# A helical minibinder against a TlpA family disulfide reductase

The target is a TlpA family protein disulfide reductase from Duncaniella, or possibly one domain of it. Its binding site combines a helix, neighboring strands, the N-terminal segment and a loop near the C-terminus.

Target sequence: MDEHYQGKPMIVDLWNTWCGPCLSAHKEIEHSSEIPDNIVMLYISDTSSPIDQWHSLSHQIGGEQVRISSKDMQTIGELYGLNGFPSYIFINSRHDIIHKQVGFPGLHEYIRLAELIK

Starting binder, 81 residues: EEERREEFRERFLDLFEELYRIIRAQGLDEETLRSKLRRLSVFLLFAIIVVESGDEERAERFIERLREEIRRERERARRRR

In silico complex, binder last:
Amino acid sequence: MDEHYQGKPMIVDLWNTWCGPCLSAHKEIEHSSEIPDNIVMLYISDTSSPIDQWHSLSHQIGGEQVRISSKDMQTIGELYGLNGFPSYIFINSRHDIIHKQVGFPGLHEYIRLAELIK
Amino acid sequence: EEERREEFRERFLDLFEELYRIIRAQGLDEETLRSKLRRLSVFLLFAIIVVESGDEERAERFIERLREEIRRERERARRRR
Repeated sequence: MDEHYQGKPMIVDLWNTWCGPCLSAHKEIEHSSEIPDNIVMLYISDTSSPIDQWHSLSHQIGGEQVRISSKDMQTIGELYGLNGFPSYIFINSRHDIIHKQVGFPGLHEYIRLAELIK
Repeated sequence: EEERREEFRERFLDLFEELYRIIRAQGLDEETLRSKLRRLSVFLLFAIIVVESGDEERAERFIERLREEIRRERERARRRR
């Protein structure tokens, strides 16, 4: 287990700068005060997002920001059966996968899932 | 640099393949097998992130932890035989 994430619940958010629904979801998430603060918010984009746009938009979101190759993003998609954006993986502090899905579930359900993994 | 990242990717892939083989060879029930394979998928996700970070010391530490996990799975497999 990587020590950086050990013992921490996580929400993995797969997105790209060209994905309108991703950007809309990020705004809802950022304006909420109800998301537990112990959760690692891990935002992963890929090189299909132009670097300048990625820097600009990722800076507005916060959390941990990672930009990976499109090949690695495809690997993650195949690994979890996720083939669209945005996609989410909810991981508890023991690093068990509690839930994963394509599409933003809506802020209410997002918060419920976040409370479930806190 | 990119060459170092590729070296780490190959090392991680070799370890994941080995761990996968050990898990598959144990004759585990479907529920237990699925749980172990899900766990393996989270390790793979973290490996992608660690390699992309360019932090070689972090990558070496994660490789060491994967080697420990392989040793534990080998021990479990021996006990089941």

The binder's second helix lies across hydrophobic target residues, including Ile68, Ile76, Leu79 and Tyr80, while its third helix meets the target's Met1, Asp2 and Glu3. All structures and changes in binding described here come from computation, and none has been checked by experiment. Each mutant is compared with the template, the best design up to that point. Mutations are always in the binder.

## Phenylalanine in place of Arg58

With phenylalanine in place of Arg58, computed binding falls sharply. The arginine, on the third helix, forms a salt bridge with the target's Asp2 and rests against its His4. The mutant cannot be placed reliably, but a neutral ring cannot pair with a carboxylate, so the lost charge is a plausible cause.

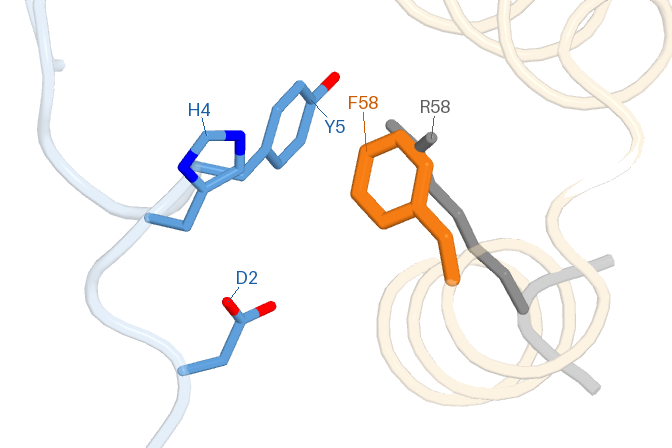
Phenylalanine in place of Arg58 near target Asp2, His4 and Tyr5, with the old side chain gray, the new one orange and target residues blue. Only one of the repeated predictions is pictured each time, with dashes for its possible hydrogen bonds; the text goes by what most predictions agree on, which may be fewer bonds.

## Leucine in place of Ile48

Leucine in place of Ile48 makes a poorer predicted binder. From the second helix, isoleucine lies against the target's Ile68, Asp72 and Ile76, whereas leucine only grazes target Ile44, Val66 and Ile76. The binder's first helix gains contacts, but its Leu44 and Leu45 lose theirs and its Arg61 loses a salt bridge. The two side chains are isomers, so shape probably matters here.

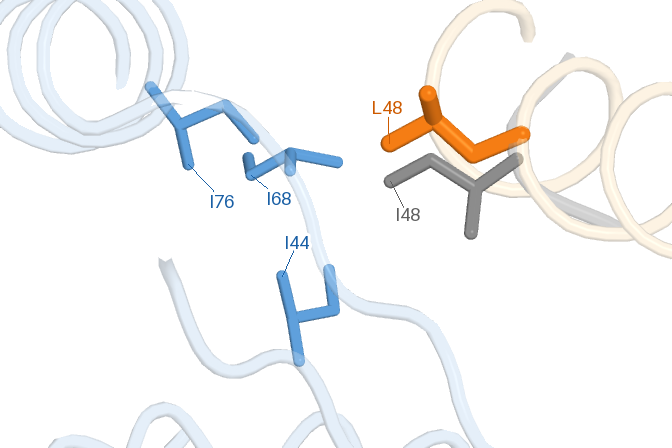
Leucine in place of Ile48 near target Ile44, Ile68 and Ile76, with the old binder laid onto the new pose.

## Leucines in place of Arg39 and Arg65

Putting leucines in place of Arg39 and Arg65 is expected to hurt badly. Arg39, on the second helix, hydrogen-bonds to the backbone of target Arg94. Arg65, on the third, bonds to the backbone of target Met1 and forms a salt bridge with Glu3. Leucine can do none of this. The mutant's position on the target is uncertain, and the two effects cannot be separated.

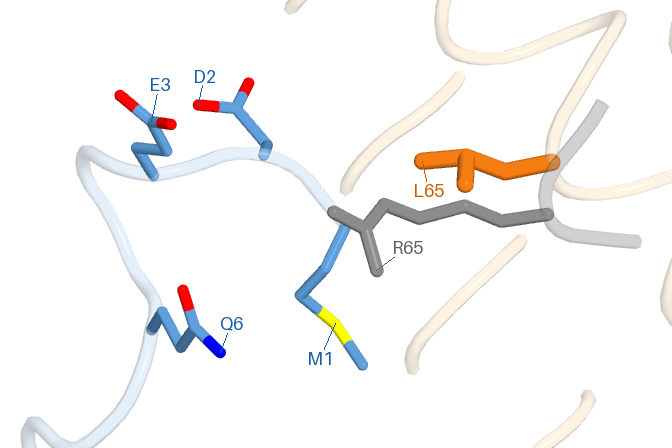
Leucine in place of Arg65 near target Met1, Asp2, Glu3 and Gln6.

## Asparagine in place of Phe62 and methionine in place of Arg65

Asparagine in place of Phe62, together with methionine in place of Arg65, leaves computed binding about level. Phenylalanine covers the target's Met1 and Asp2; asparagine keeps only Asp2 but hydrogen-bonds to it. Methionine gives up the arginine's polar bonds and lies against that same target pair. Gains and losses may cancel, and the template stays.

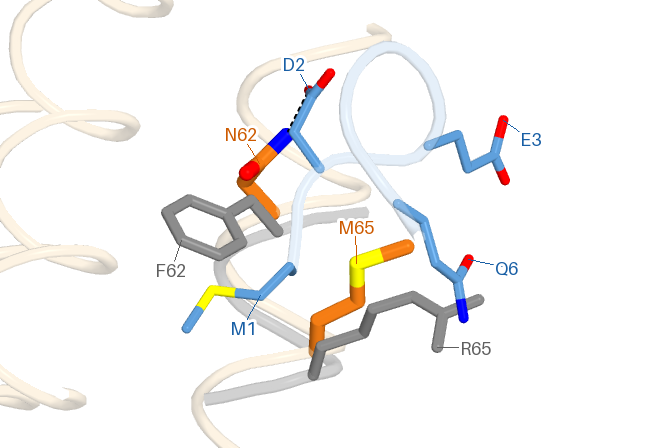
Asparagine in place of Phe62 and methionine in place of Arg65 near target Met1, Asp2 and Glu3.

## Tyrosine in place of Leu44 and histidine in place of Glu52

Tyrosine in place of Leu44 and histidine in place of Glu52 are together predicted to stabilize the complex. Both sit on the second helix. Tyrosine keeps the leucine's contact with target Leu79 and extends to Thr75. Glutamate lies along target Val66, Arg67 and Ile68, close to the like charge of Asp72; histidine touches Ile68 and Ser69 and hydrogen-bonds to Asp72. Broader packing, relieved repulsion or both could account for the gain. This mutant becomes the template.

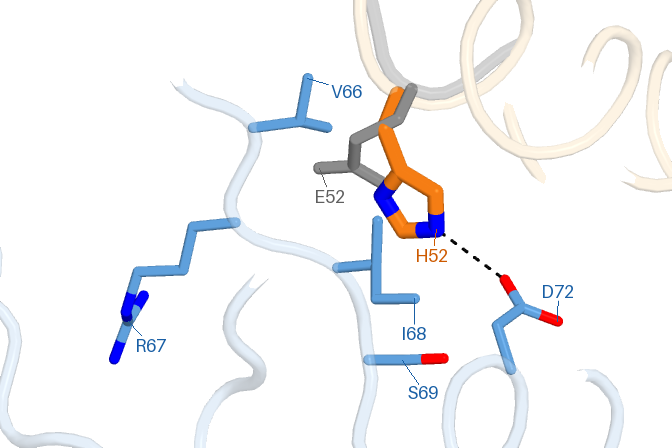
Histidine in place of Glu52 near target Val66, Arg67, Ile68, Ser69 and Asp72.

## Phenylalanine in place of Ile48 and alanine in place of Phe62

With phenylalanine in place of Ile48 and alanine in place of Phe62, the design is far less likely to bind, by the model. No dependable arrangement of the complex emerges. A ring may crowd the space beside target Ile68 and Ile76, and alanine may uncover target Met1 and Asp2, but this pair alone cannot apportion the loss.

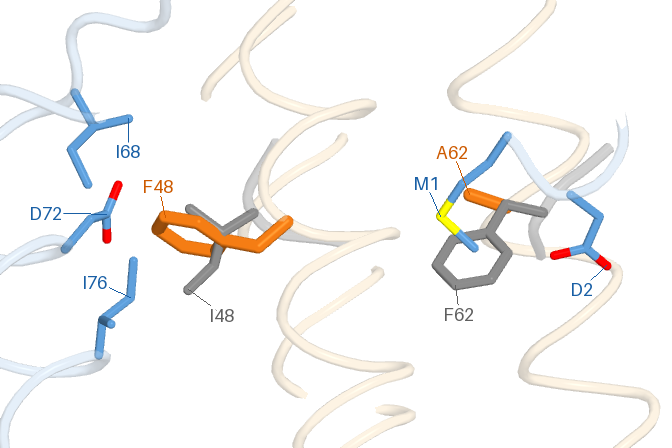
Phenylalanine in place of Ile48 and alanine in place of Phe62, with target Met1, Asp2, Ile68, Asp72 and Ile76.

## Glutamate in place of Ile49

Glutamate in place of Ile49 is predicted to destabilize the complex greatly. The isoleucine, on the second helix, rests on the target's strand residues Leu42 and Ile44. Glutamate instead lies beside the like charge of target Glu64. The binder shifts, and its Tyr44 trades target Thr75 and Leu79 for Ile76. A carboxylate appears ill suited to this hydrophobic patch.

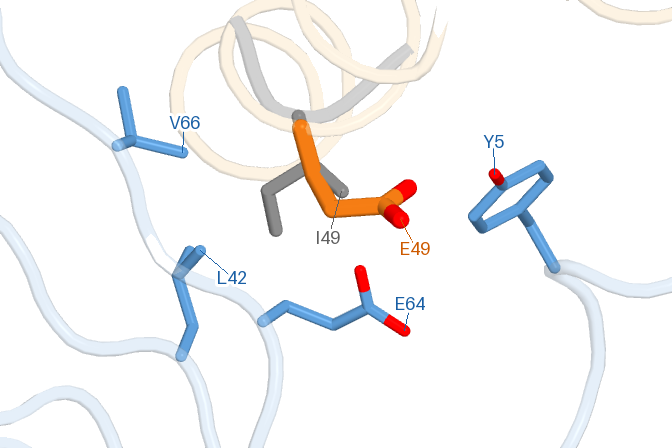
Glutamate in place of Ile49 near target Tyr5, Leu42, Glu64 and Val66, with the old binder laid onto the new pose.

## Serine in place of Arg38

Computed binding goes up with serine in place of Arg38. Either side chain, at this second-helix position, only brushes the target's Ile97, so the contacts do not explain the gain. The serine is carried forward in the new template.

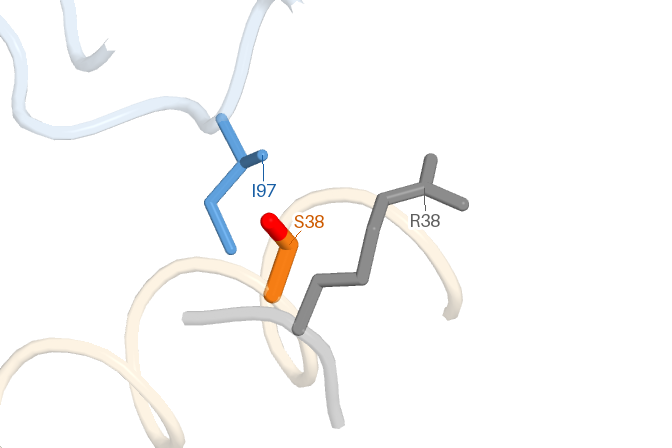
Serine in place of Arg38 near target Ile97.

## Alanine in place of Val50

Alanine in place of Val50 gives a much poorer predicted binder. Valine, on the second helix, makes only glancing contact with target Asp2, and alanine has no lasting partner. Elsewhere, binder Phe16 reaches target Leu79, but binder Leu45 and Ile48 both lose target Ile76, and Arg61 loses its salt bridge to target Glu3. Valine may help hold the binder's helices in position.

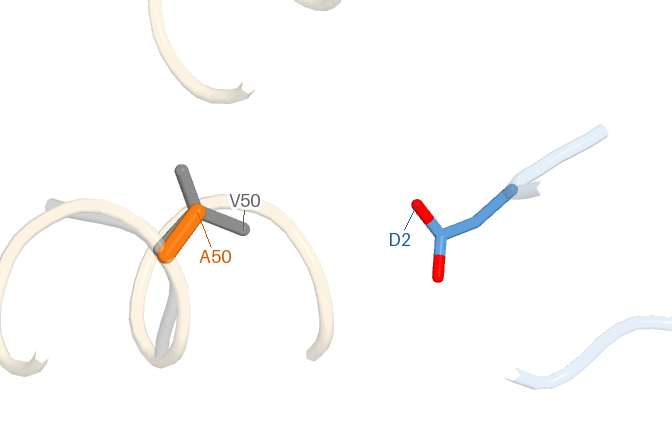
Alanine in place of Val50 near target Asp2.

## Leucines in place of Ile48 and Ile49

Leucines in place of Ile48 and Ile49 send computed binding steeply down. Leu48 keeps target Asp72 and Ile76 but loses Ile68. Leu49 keeps target Leu42 and Ile44 and adds Tyr5 and Val66, so wider contact is no guarantee of a better fit. Leucine at 48 was unfavorable alone on the earlier template, but the share of Leu49 is unknown.

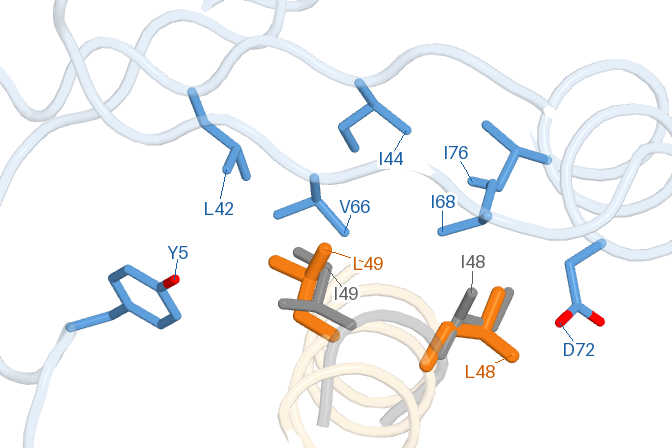
Leucines in place of Ile48 and Ile49 near target Tyr5, Leu42, Ile44, Val66, Ile68 and Ile76.

## Serine in place of Val42

Serine in place of Val42 is expected to hurt considerably. Valine, on the second helix, nestles against the target's Ile91, His95 and Ile97. Serine exchanges this for a hydrogen bond to the backbone of His95. Binder Leu45 and Arg65 also gain partners, target Tyr80 and Gln6 respectively, yet these additions apparently cannot repay the lost hydrophobic packing.

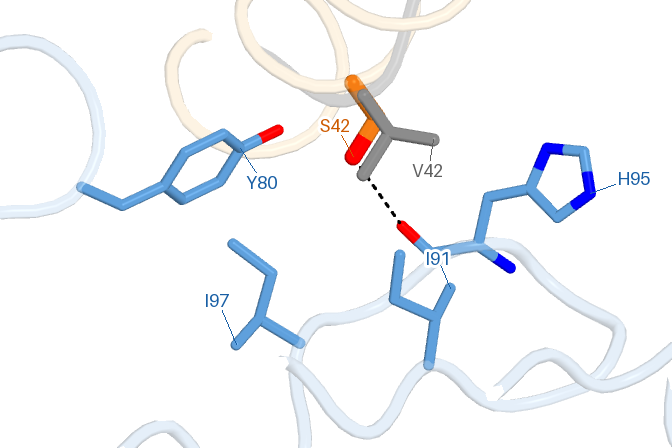
Serine in place of Val42 near target Tyr80, Ile91, His95 and Ile97.

## Tryptophan in place of Ser41

By the model, tryptophan in place of Ser41 makes binding much less likely. Both residues touch target Leu79 and Tyr80 from the second helix and keep a backbone hydrogen bond to Tyr80. Binder Ser35 gains a bond to target Asp96, but binder Val42 loses target Ile97 and binder Arg58 loses target His4. The bulky ring may keep the binder from seating closely.

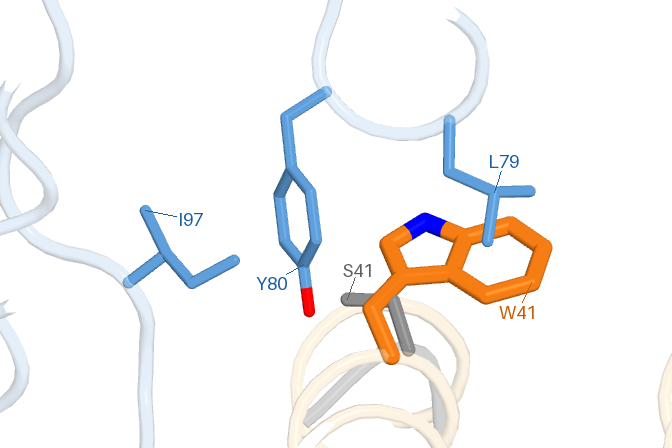
Tryptophan in place of Ser41 near target Leu79, Tyr80 and Ile97.

## Alanine in place of Phe62

On its own, alanine in place of Phe62 lowers computed binding. It no longer reaches target Met1 or Asp2, and binder Arg58 slips off target His4. Since asparagine was tolerated alongside Met65, the need here may be for contact with the target's N-terminus, with or without a ring. The milder loss also suggests that Phe48 contributed to the earlier double mutant's large drop.

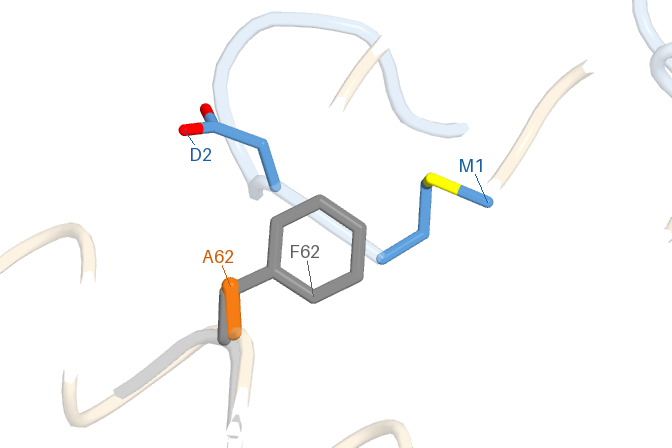
Alanine in place of Phe62 near target Met1 and Asp2.

## Isoleucine in place of Ser41

Isoleucine in place of Ser41 is predicted to destabilize the complex. It keeps the backbone hydrogen bond and the contact with target Tyr80 but loses Leu79. Taken with tryptophan, this suggests that a small side chain fits best, even beside hydrophobic target residues.

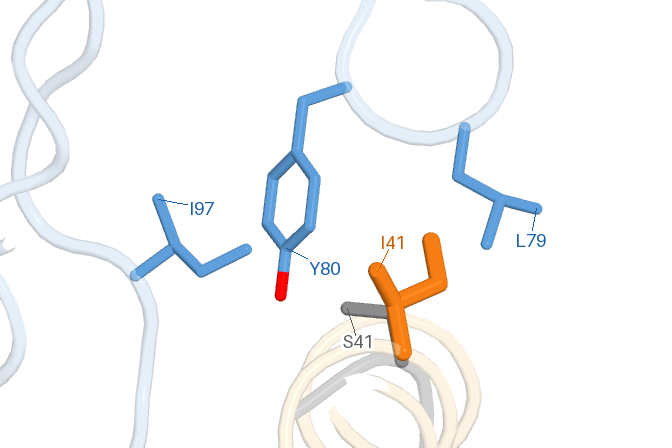
Isoleucine in place of Ser41 near target Leu79, Tyr80 and Ile97.

## Glutamine in place of Phe16 and arginine in place of Glu17

Glutamine in place of Phe16, with arginine in place of Glu17, yields a poorer predicted binder. Neither first-helix position holds a lasting target contact before or after, so the interface offers no explanation. An effect on the binder's own fold is possible.

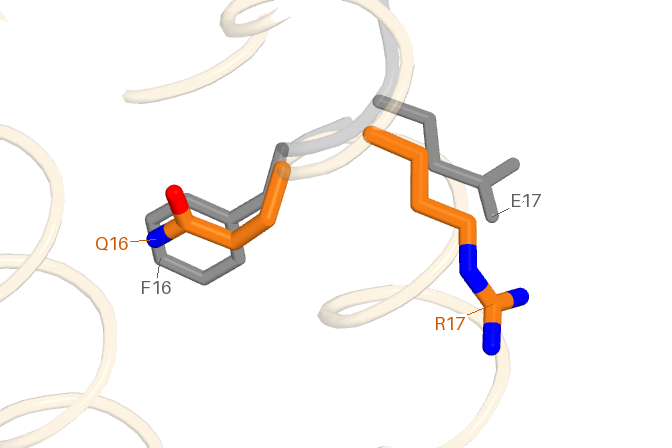
Glutamine in place of Phe16 and arginine in place of Glu17, with no target residue close enough to be drawn.

## Tryptophan in place of Tyr44

Tryptophan in place of Tyr44 makes no clear difference to computed binding. Both rings lie against the target's Thr75 and Leu79, which suggests room for either but nothing further for the larger one to reach. The template keeps tyrosine.

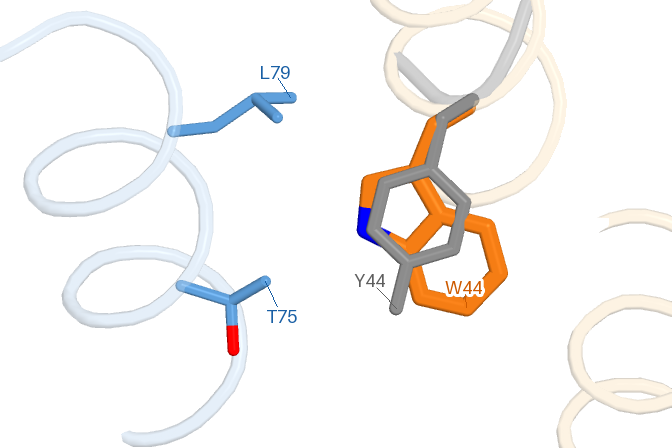
Tryptophan in place of Tyr44 near target Thr75 and Leu79.

## Glutamine in place of Phe43

Glutamine in place of Phe43 is expected to help. It keeps this second-helix position's contact with target Met1 and adds a hydrogen bond to the backbone of Asp2. Binder Phe46, Arg65 and Leu66 also gain contacts, with target Asp2, Glu3 and Met1 respectively. The amide probably helps settle the target's N-terminus against the binder. This mutant becomes the template.

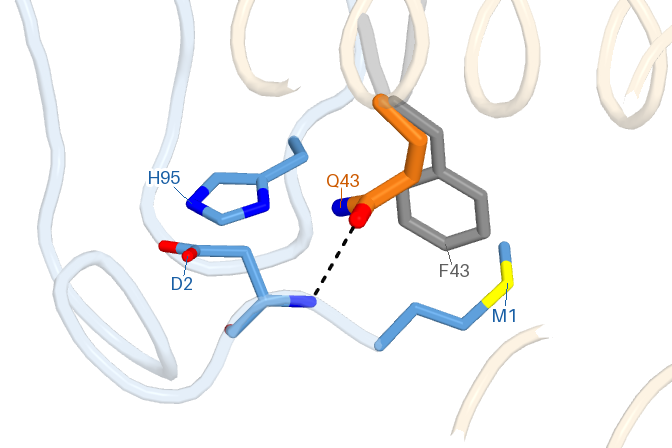
Glutamine in place of Phe43 near target Met1, Asp2 and His95.

## Aspartate in place of Leu45

Computed binding drops heavily with aspartate in place of Leu45. Leucine sits against the target's Ile76, in the middle of the second helix's contact face. The mutant has no trustworthy docked position, but the cost of burying a charge on a hydrophobic surface is a likely reason.

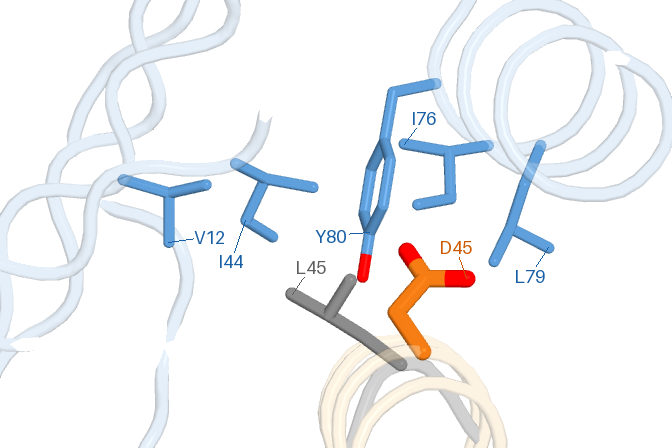
Aspartate in place of Leu45 near target Val12, Ile44, Ile76, Leu79 and Tyr80, with the mutant laid onto the template's pose.

## The final design

The best design carries serine in place of Arg38, glutamine in place of Phe43, tyrosine in place of Leu44 and histidine in place of Glu52. It is a far better predicted binder than the starting design, and its interface is modelled with confidence.

Final sequence: EEERREEFRERFLDLFEELYRIIRAQGLDEETLRSKLSRLSVQYLFAIIVVHSGDEERAERFIERLREEIRRERERARRRR

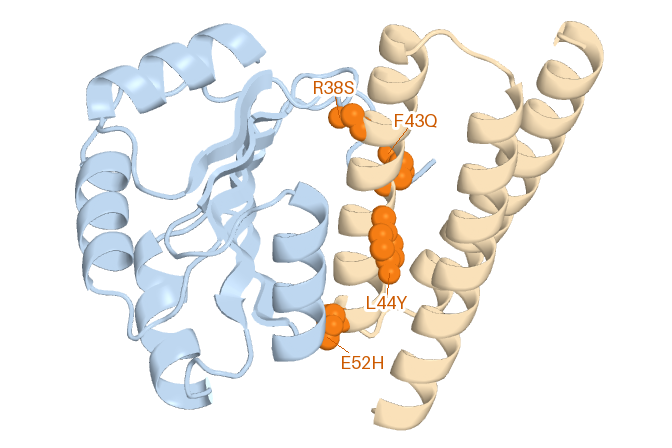
The whole final complex, with the target pale blue, the binder pale orange and the side chains that differ from the start as orange spheres.

## What the target asks of a binder

The predictions favor a closely fitted hydrophobic face on the binder's second helix: Val42 against target Ile91 and Ile97, Leu45 and Ile48 against target Ile76, and Ile49 on target Leu42 and Ile44. Binder Phe46, never varied, also covers target Tyr5 and Met10. The model prefers small serines at binder positions 38 and 41 and valine at 50. It also favors tyrosine at 44 paired with histidine at 52, the latter bonding to target Asp72, and accepts tryptophan at 44.

At the target's acidic N-terminus, the predictions favor polar partners backed by packing: binder Gln43 for the backbone of Asp2, Arg58 for its carboxylate, and a side chain at 62 long enough to make contact. Binder Arg61 and Arg65 pair with target Glu3, though Arg65 can give way to methionine when Asn62 accompanies it.

The changes to avoid, by the model, are acidic residues at binder positions 45 and 49, serine at 42, bulk at 41, reshaping Ile48, trimming Val50 or Phe62 to alanine, and trading Arg58 for a neutral ring. The paired replacements of Arg39 with Arg65 by leucines, and of Phe16 and Glu17 by glutamine and arginine, are also disfavored.